Mutations in a minibinder against a ketosteroid isomerase-like protein

The target was a ketosteroid isomerase-like protein from Cytophagales.

Target sequence: MKQNLLLSFSVLLICFSSALAQKKTTAQQEVEKMVVLFFDALTEADMPKLRQTCTDDFLLLEDGEVWNLDTLQAKLAGGRPADFKRVNSFDFFRTDVRGDVAWLAYENTAVITRGQRERTIRWLESAVLEKTKRGWRLRVLHSTVIRDKP

Starting binder sequence: MREEAEDDAVFFLEASYSKSEADVQAEELFRDYPGYRDLLSRALAAARELFDRGIYDPDERARIIRRYLRR

Folding the sequences together gives this model.
């Protein structure tokens, strides 16, 4: 009876250790989710949703340009063609959380489709998030397009 | 082949959010349609100019880019 109890306890410890080694913290998952939600809102041309993912003073830096939320609103004002689709996926290389600040580095891949036509574009991006009273919000996003090399 | 290159260019360049995105789309179009680099270069120039003019409406962008392609 004691021997069987010890064996069961050892197996549970091994399983818990393995699960913990593969697990991101709740904060890490939350900040990564906020990046995903930002790009979902961008794809949907949903400006209220986009603003909810960001601080009021959010800036996006892209290849020598600086965009604020008003710039993004202007870019999204025309909406999307009916059969336009853009699906983003992310490979997060680094998700660091320290107190109320987080910073991420990741590759962002978009598959853009219209009807039977499909194109892929990739970026290396970094993001800084701030924990507000309403939760985590994007404060800075910096994006650099990846070009294919021969 | 020309019609296919024109349709792809209009679709992917009008869908771009930035000049850098348009540039990357154009590089892929150049590879896919090597015989049409001049046509595609005009399409890219149009797409980039529309950002400078603050024209973001997809239907308006597509119409303007097609006009450039016919020149």
């Amino acid at each position: 009876m004691k021997q069987n109890l010890l064996l069961s306890f050892s197996v549970l410890l091994i399983c818990f250790s393995s699960a913990l080694a593969q697990k991101k913290t709740t904060a890490q998952q939350e900040v990564e989710k906020m990046v995903v939600l930002f790009f979902d809102a961008l794809t949907e041309a949903d400006m209220p949703k986009l603003r909810q993912t960001c601080t009021d003073d959010f800036l996006l830096l892209e290849d020598g340009e600086v965009w604020n939320l008003d710039t993004l609103q202007a870019k999204l004002a025309g909406g999307r063609p009916a059969d336009f689709k853009r699906v983003n996926s992310f490979d997060f290389f680094r998700t660091d959380v320290r107190g109320d600040v987080a910073w991420l580095a990741y590759e962002n891949t978009a598959v853009i489709t219209r009807g039977q036509r499909e194109r892929t574009i990739r970026w290396l991006e970094s993001a800084v998030l701030e924990k507000t009273k309403r939760g985590w919000r994007l404060r800075v996003l910096h994006s650099t397009v990846i070009r294919d090399k021969p | 082949m020309r019609e296919e290159a024109e349709d792809d260019a209009v679709f992917f360049l009008e869908a771009s959010y930035s000049k850098s995105e348009a540039d990357v789309q154009a590089e892929e179009l150049f590879r896919d349609y090597p015989g049409y680099r001049d046509l595609l270069s005009r399409a890219l120039a149009a797409a980039r100019e529309l950002f400078d003019r603050g024209i973001y409406d997809p239907d308006e962008r597509a119409r303007i880019i097609r006009r450039y392609l016919r020149r």

All structures and changes in binding reported here were predicted, not measured.

Trial 1. Binder Tyr56, a loop residue resting against target Ala74 and Lys75, was mutated to Trp. This neither helped nor hurt predicted binding, and the starting design remained the incumbent. Trp met the same two residues, suggesting that a larger ring had little to add.

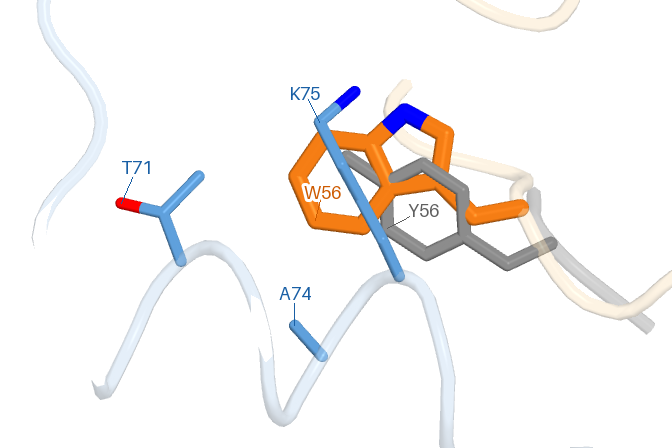
Binder Tyr56 to Trp beside target Ala74 and Lys75, with the old side chain gray, the new one orange and target residues blue. Dashes in these pictures mark polar contacts in a single prediction; only those that persist from model to model count as bonds in the text.

Trial 2. Binder Phe11, which lay in helix 1 against target Thr113 and Arg114, was changed to Trp. Predicted binding rose, and the variant became the incumbent. Trp contacted target Pro81, Phe84, Ile112 and Arg114 and hydrogen-bonded to Asp83. Its broader ring and capacity for hydrogen bonding probably suited this partly nonpolar, partly charged patch.

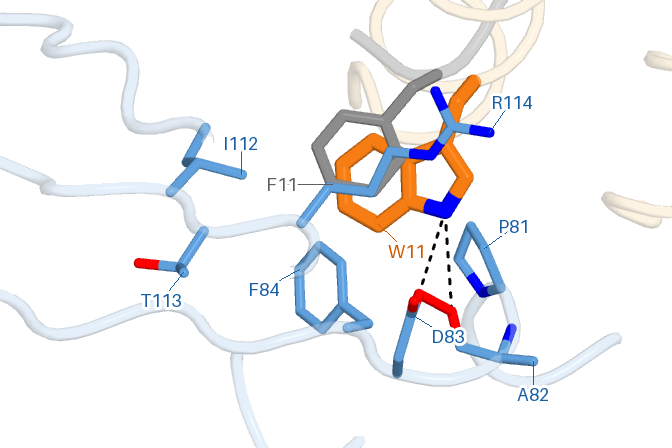
Binder Phe11 to Trp among target Pro81, Asp83, Phe84, Ile112 and Arg114.

Trial 3. The binder received Asp7 to Arg, Asp8 to Glu, Ser18 to His and Leu29 to Glu. In helix 1, Asp7 had grazed target Arg114, and Asp8 had formed salt bridges with Arg114, Arg117 and Arg119. Loop residue Ser18 had contacted target Glu62 and Trp67, and Leu29 in helix 2 had met target Arg119. The set was expected to weaken binding greatly and was discarded. No reliable pose emerged, so contacts could not explain the loss.

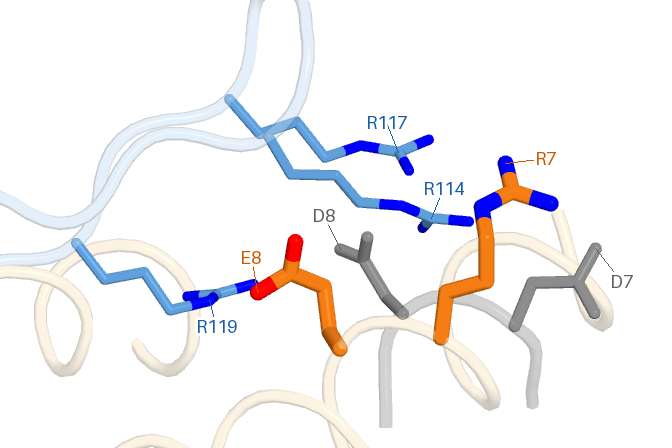
Binder Asp8 to Glu and Asp7 to Arg, superimposed on the earlier pose, near target Arg114, Arg117 and Arg119.

Trial 4. Binder Val24 in helix 2, nestled against target Ile121 and Val145, was mutated to His. The mutation badly hurt predicted binding and was dropped. The binder could not be placed with confidence; a bulkier, polar ring may have fitted poorly against these aliphatic strand residues.

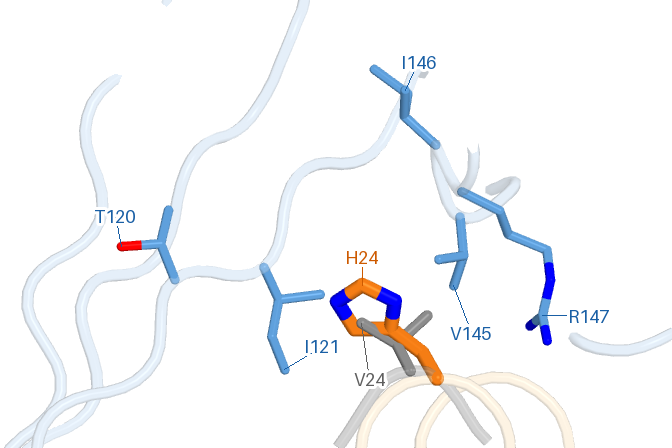
Binder Val24 to His near target Ile121 and Val145.

Trial 5. Binder Ser20 in helix 2, which hydrogen-bonded to target Glu62 and touched Asp63 and Val145, was changed to Gly. Predicted binding fell, and the incumbent stood. Gly made only a backbone hydrogen bond to target Asp63, so the missing side-chain contacts were a plausible cause.

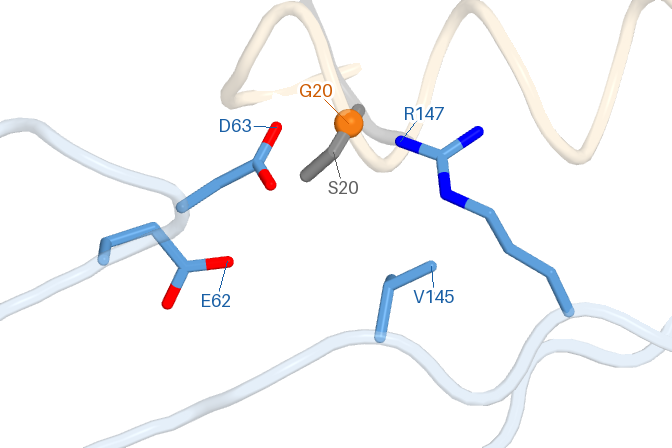
Binder Ser20 to Gly beside target Glu62, Asp63 and Val145.

Trial 6. Phe12 to Asp, Ala15 to Glu, Val24 to Met and Pro58 to Leu were combined on the binder. Phe12 in helix 1 had contacted target Ile112, Arg114, Arg117 and Arg119, and loop residue Ala15 had touched target Phe84. Val24 had met target Ile121 and Val145, while Pro58 in helix 4 had lain along target Gly78 to Pro81. The calculation pointed to weaker binding, and the set was rejected. The binder adopted another pose, with Leu58 against target Arg122 and no persistent contacts from the other three. Placing charges against nonpolar surfaces may have contributed.

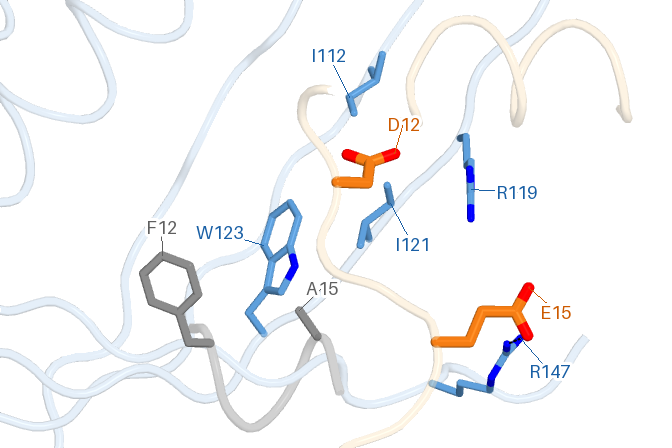
Binder Phe12 to Asp and Ala15 to Glu, with the old binder superimposed on the new pose and target Ile112, Arg119, Ile121 and Trp123 drawn.

Trial 7. The binder mutations were Glu4 to Arg, Asp8 to Asn, Phe12 to His and Tyr56 to Phe. Glu4 in helix 1 had paired with target Arg117, Asp8 and Phe12 had engaged that arginine and its neighbors, and Tyr56 had touched target Ala74 and Lys75. Together they severely hurt predicted binding and were dropped. No dependable pose was found. Removing two acids and adding a positive charge beside the arginines was a possible cause.

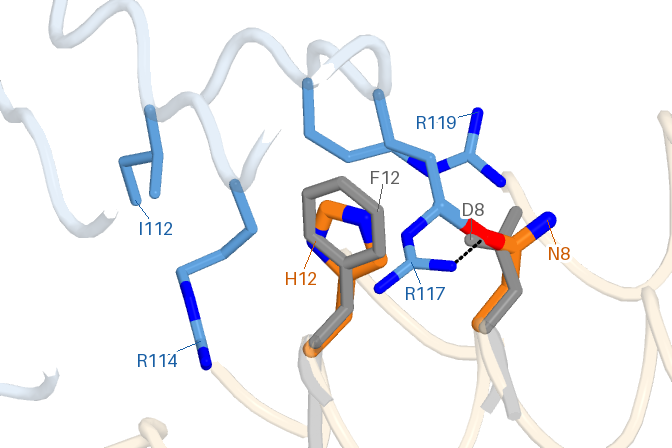
Binder Phe12 to His and Asp8 to Asn near target Ile112, Arg114, Arg117 and Arg119.

Trial 8. Binder Asp8, salt-bridged to target Arg114, Arg117 and Arg119, was mutated alone to Glu. Computed binding went down, leaving the incumbent in place. Glu bridged only Arg117 and Arg119, and binder Trp11 and Phe12 lost some packing. In this background, the longer acid may have unsettled its aromatic neighbors.

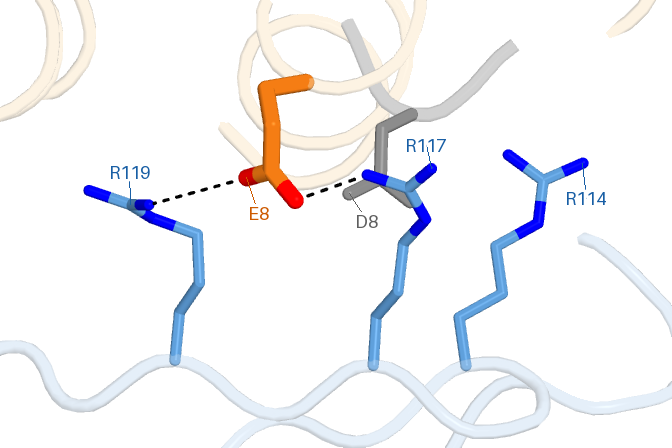
Binder Asp8 to Glu beside target Arg114, Arg117 and Arg119.

Trial 9. The binder received Ser20 to Ala, Phe51 to Tyr and Tyr56 to Ala. Ser20 had hydrogen-bonded to target Glu62, Phe51 in helix 3 had brushed target Lys75, and Tyr56 had covered target Ala74 and Lys75. The prediction was for much weaker binding, and the set was discarded. Ala20 still touched target Asp63 and Val145 but made no hydrogen bond, Tyr51 had no stable partner, and Ala56 scarcely reached target Ala74. Both the lost hydroxyl and the lost ring could have mattered.

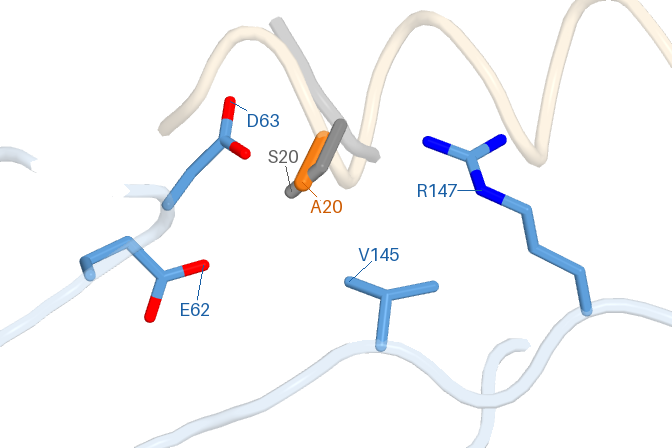
Binder Ser20 to Ala near target Glu62, Asp63 and Val145.

Trial 10. Binder Glu4, which formed a salt bridge with target Arg117, was changed to Asn. This sharply reduced predicted binding and was not kept. Asn only grazed Arg117, and binder Asp8 lost its bridges to target Arg114 and Arg119, although binder Glu14 gained one to Arg114. The charge and reach of Glu4 probably helped position helix 1.

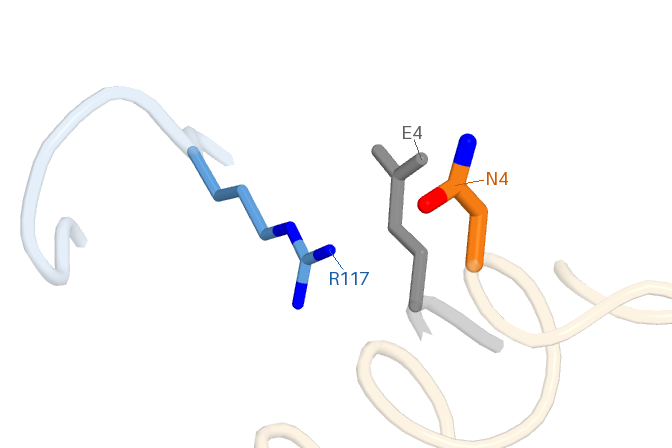
Binder Glu4 to Asn beside target Arg117.

Trial 11. One binder loop received Ala15 to Thr, Ser16 to Pro and Tyr17 to Leu. Ala15 had touched target Phe84, Ser16 had lacked a stable partner, and Tyr17 had lain against target Leu42, Arg80 and Arg86, hydrogen-bonding to the first two. Predicted binding went up, and all three mutations entered the incumbent. Thr15 contacted target Pro81 and Phe84 and made a backbone hydrogen bond to Arg80. Leu17 settled against target Leu42, Trp67, Lys75 and Leu76, keeping a backbone bond to Lys75. Leu may have suited this largely nonpolar site, and Pro16, still without a partner, may have stiffened the loop, but no mutation was tested alone.

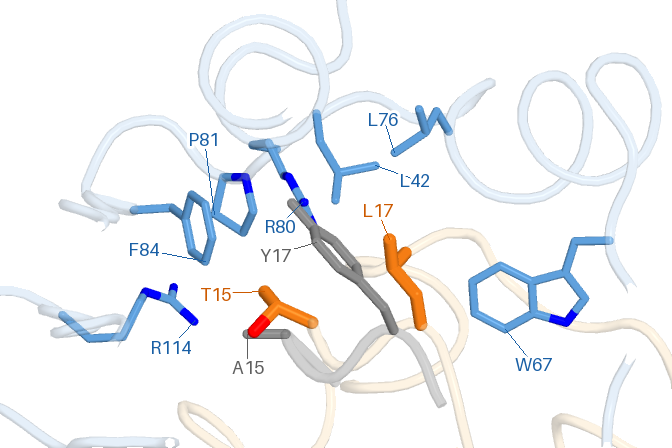
Binder Tyr17 to Leu and Ala15 to Thr among target Leu42, Trp67, Leu76, Arg80, Pro81 and Phe84.

Trial 12. Binder Ser20, now hydrogen-bonded to target Asp63 and touching Val145, was mutated to Tyr. The mutation was expected to weaken binding and was rejected. Tyr touched both residues without the hydrogen bond, suggesting that bulk was a poor substitute for a small polar group.

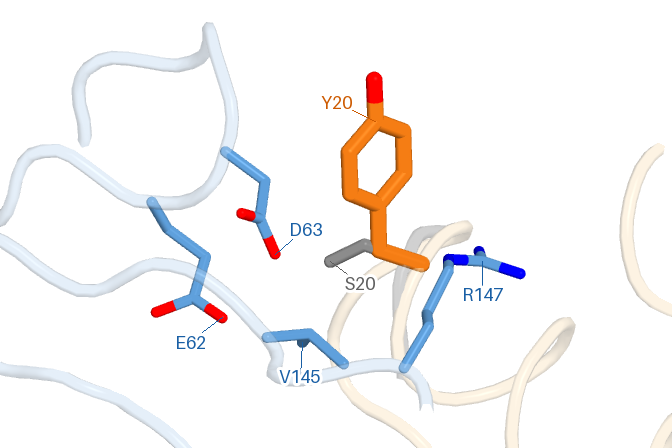
Binder Ser20 to Tyr beside target Asp63 and Val145.

Trial 13. Binder Trp11, Glu27 and Phe51 were each mutated to Gln. Trp11 had by then rested on target Arg114 and Arg117, Glu27 in helix 2 had paired with target Arg147, and Phe51 had skimmed target Lys75. The set neither improved nor impaired predicted binding and was not adopted. Gln11 retained packing and a backbone hydrogen bond with target Arg114, Gln27 lost the salt bridge, and Gln51 hydrogen-bonded to target Lys75. Gains, including new hydrogen bonds to target Glu62 and Glu65, may have offset the losses.

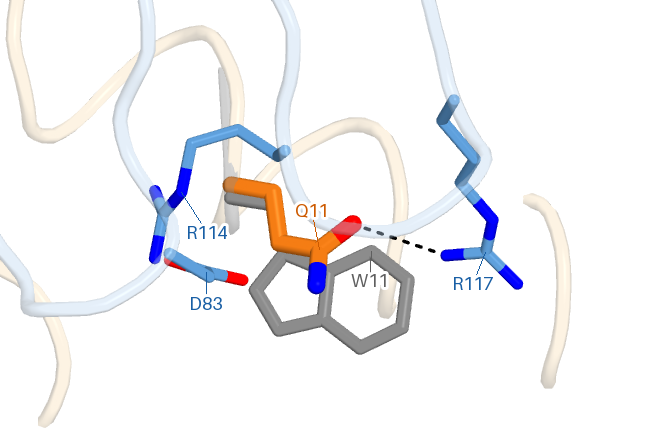
Binder Trp11 to Gln near target Asp83, Arg114 and Arg117.

Trial 14. The binder received Glu4 to Gln, Asp23 to Ala, Val24 to Pro and Leu29 to Ile. The two acids had paired with target Arg117 and Arg147, respectively; Val24 had met target Ile121, Val145 and Arg147, and Leu29 target Arg119. Predicted binding fell far below that of the incumbent, which was retained. Both salt bridges disappeared, Pro24 touched only target Val145, and Ile29 made no lasting contact. Lost charge pairing and a proline within helix 2 were plausible causes.

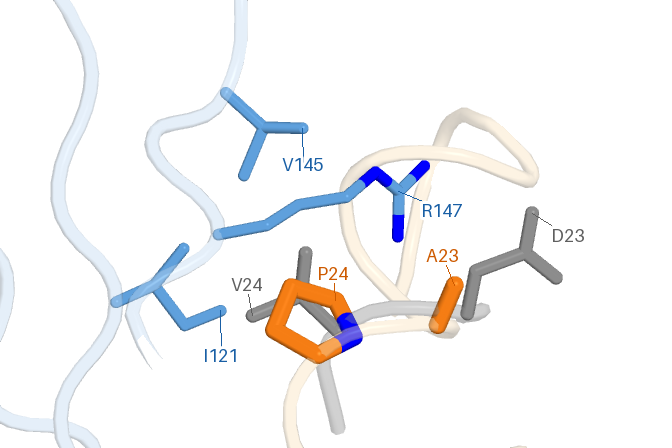
Binder Val24 to Pro and Asp23 to Ala near target Ile121, Val145 and Arg147.

Trial 15. Glu4 to Gln, Phe12 to Asp, Gln25 to Phe and Tyr56 to Gln were combined on the binder. Glu4 and Phe12 had engaged the region around target Arg117, Gln25 in helix 2 had touched target Arg119 and Ile121, and Tyr56 target Ala74 and Lys75. The calculation indicated far weaker binding, and the set was dropped. In an altered pose, Phe25 met target Leu59 and Val140, Gln56 grazed target Asp148 and Lys149, and Gln4 and Asp12 had no consistent partners. Too many anchors had probably been removed at once.

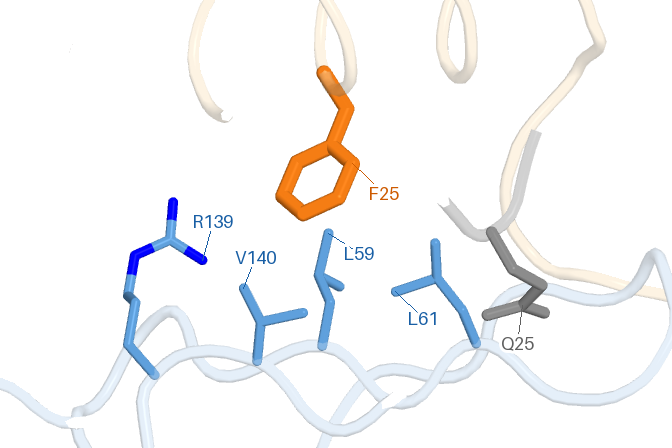
Binder Gln25 to Phe near target Leu59 and Val140, with the old binder superimposed on the new pose.

Trial 16. Binder Asp8, now salt-bridged only to target Arg117 and Arg119, was again mutated to Glu. This helped predicted binding, and the variant became the incumbent. Glu kept the same partners while a few contacts elsewhere were lost, so contacts did not explain the gain. The contrast with trial 8 may reflect the loop mutations of trial 11, after which this position had no bridge to target Arg114 to lose.

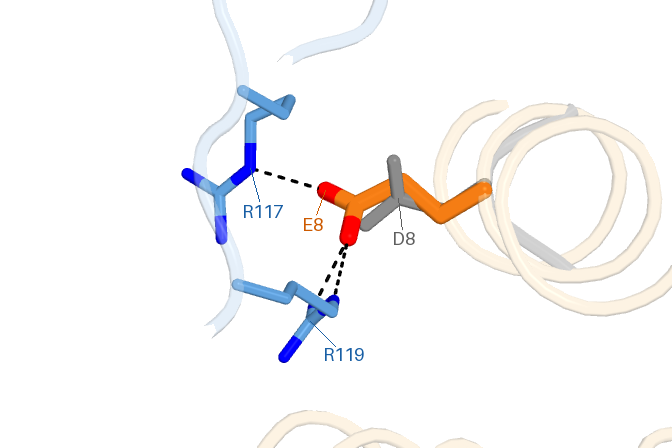
Binder Asp8 to Glu beside target Arg117 and Arg119.

Trial 17. The binder received Ser20 to Gly, Gln25 to Ile, Glu28 to Ser and Phe51 to Leu. Ser20 had contacted target Asp63 and Val145, and Glu28 in helix 2 had paired with target Arg119. Gln25 had only skimmed the area around target Ile121, and Phe51 target Lys75. Predicted binding rose above the incumbent's, and all four were kept. Gly20 made a backbone hydrogen bond to target Asp63, Ile25 packed against target Ile121, Ser28 hydrogen-bonded to target Arg119, and Leu51 had no regular contact. Because Gly20 alone had been unfavorable in an earlier background, the new packing and hydrogen bonds may have compensated for it, though their effects were not separated.

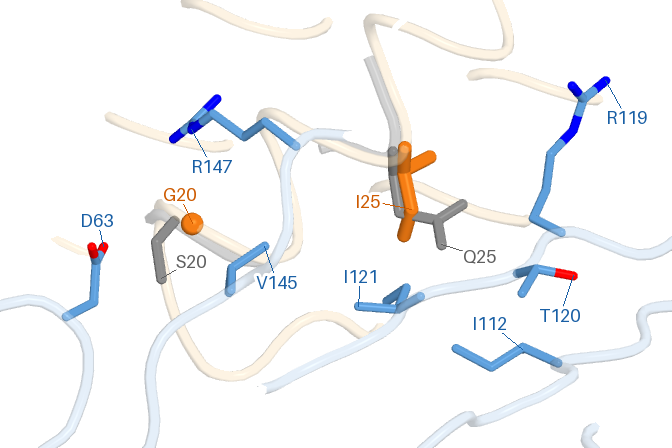
Binder Ser20 to Gly and Gln25 to Ile near target Asp63, Arg119, Ile121 and Val145.

The best design came from trial 17 and also carried the mutations of trials 2, 11 and 16. It was predicted to bind far better than the starting design, with a confidently modelled interface.

Final binder sequence: MREEAEDEAVWFLETPLSKGEADVIAESLFRDYPGYRDLLSRALAAARELLDRGIYDPDERARIIRRYLRR

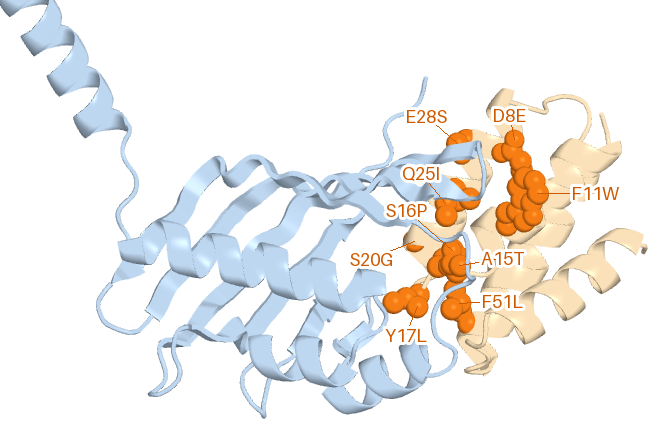
The final complex, with the target pale blue, the binder pale orange and side chains that differ from the start shown as orange spheres.

Overall, the predictions favored a binder that met the target's arginines with acids. Binder Glu4, Glu8, Glu14 and Asp32 paired with the target cluster of Arg114, Arg117 and Arg119, while binder Asp23 and Glu27 paired with target Arg147. The evidence was clearest for Glu4; whether Asp or Glu served better at position 8 depended on the surrounding design.

The predictions also favored nonpolar packing alongside these charges. At binder position 11, Trp outperformed Phe, although Gln was tolerated in one combination. The best design placed Phe12 on target Ile112 and the nearby arginines, Leu17 among target Leu42, Trp67 and Leu76, and the compact Val24 and Ile25 on target Val145 and Ile121. Binder Thr15 and Pro58 met the loop around target Pro81, and either Tyr or Trp at binder position 56 covered target Ala74 and Lys75.

Disfavored binder changes were Asn at position 4, His at 24, and Tyr or an unaccompanied Gly in place of Ser20. Every combination that made Phe12 polar, replaced Val24 or removed the ring at position 56 also lowered predicted binding, although those changes were not isolated within their sets.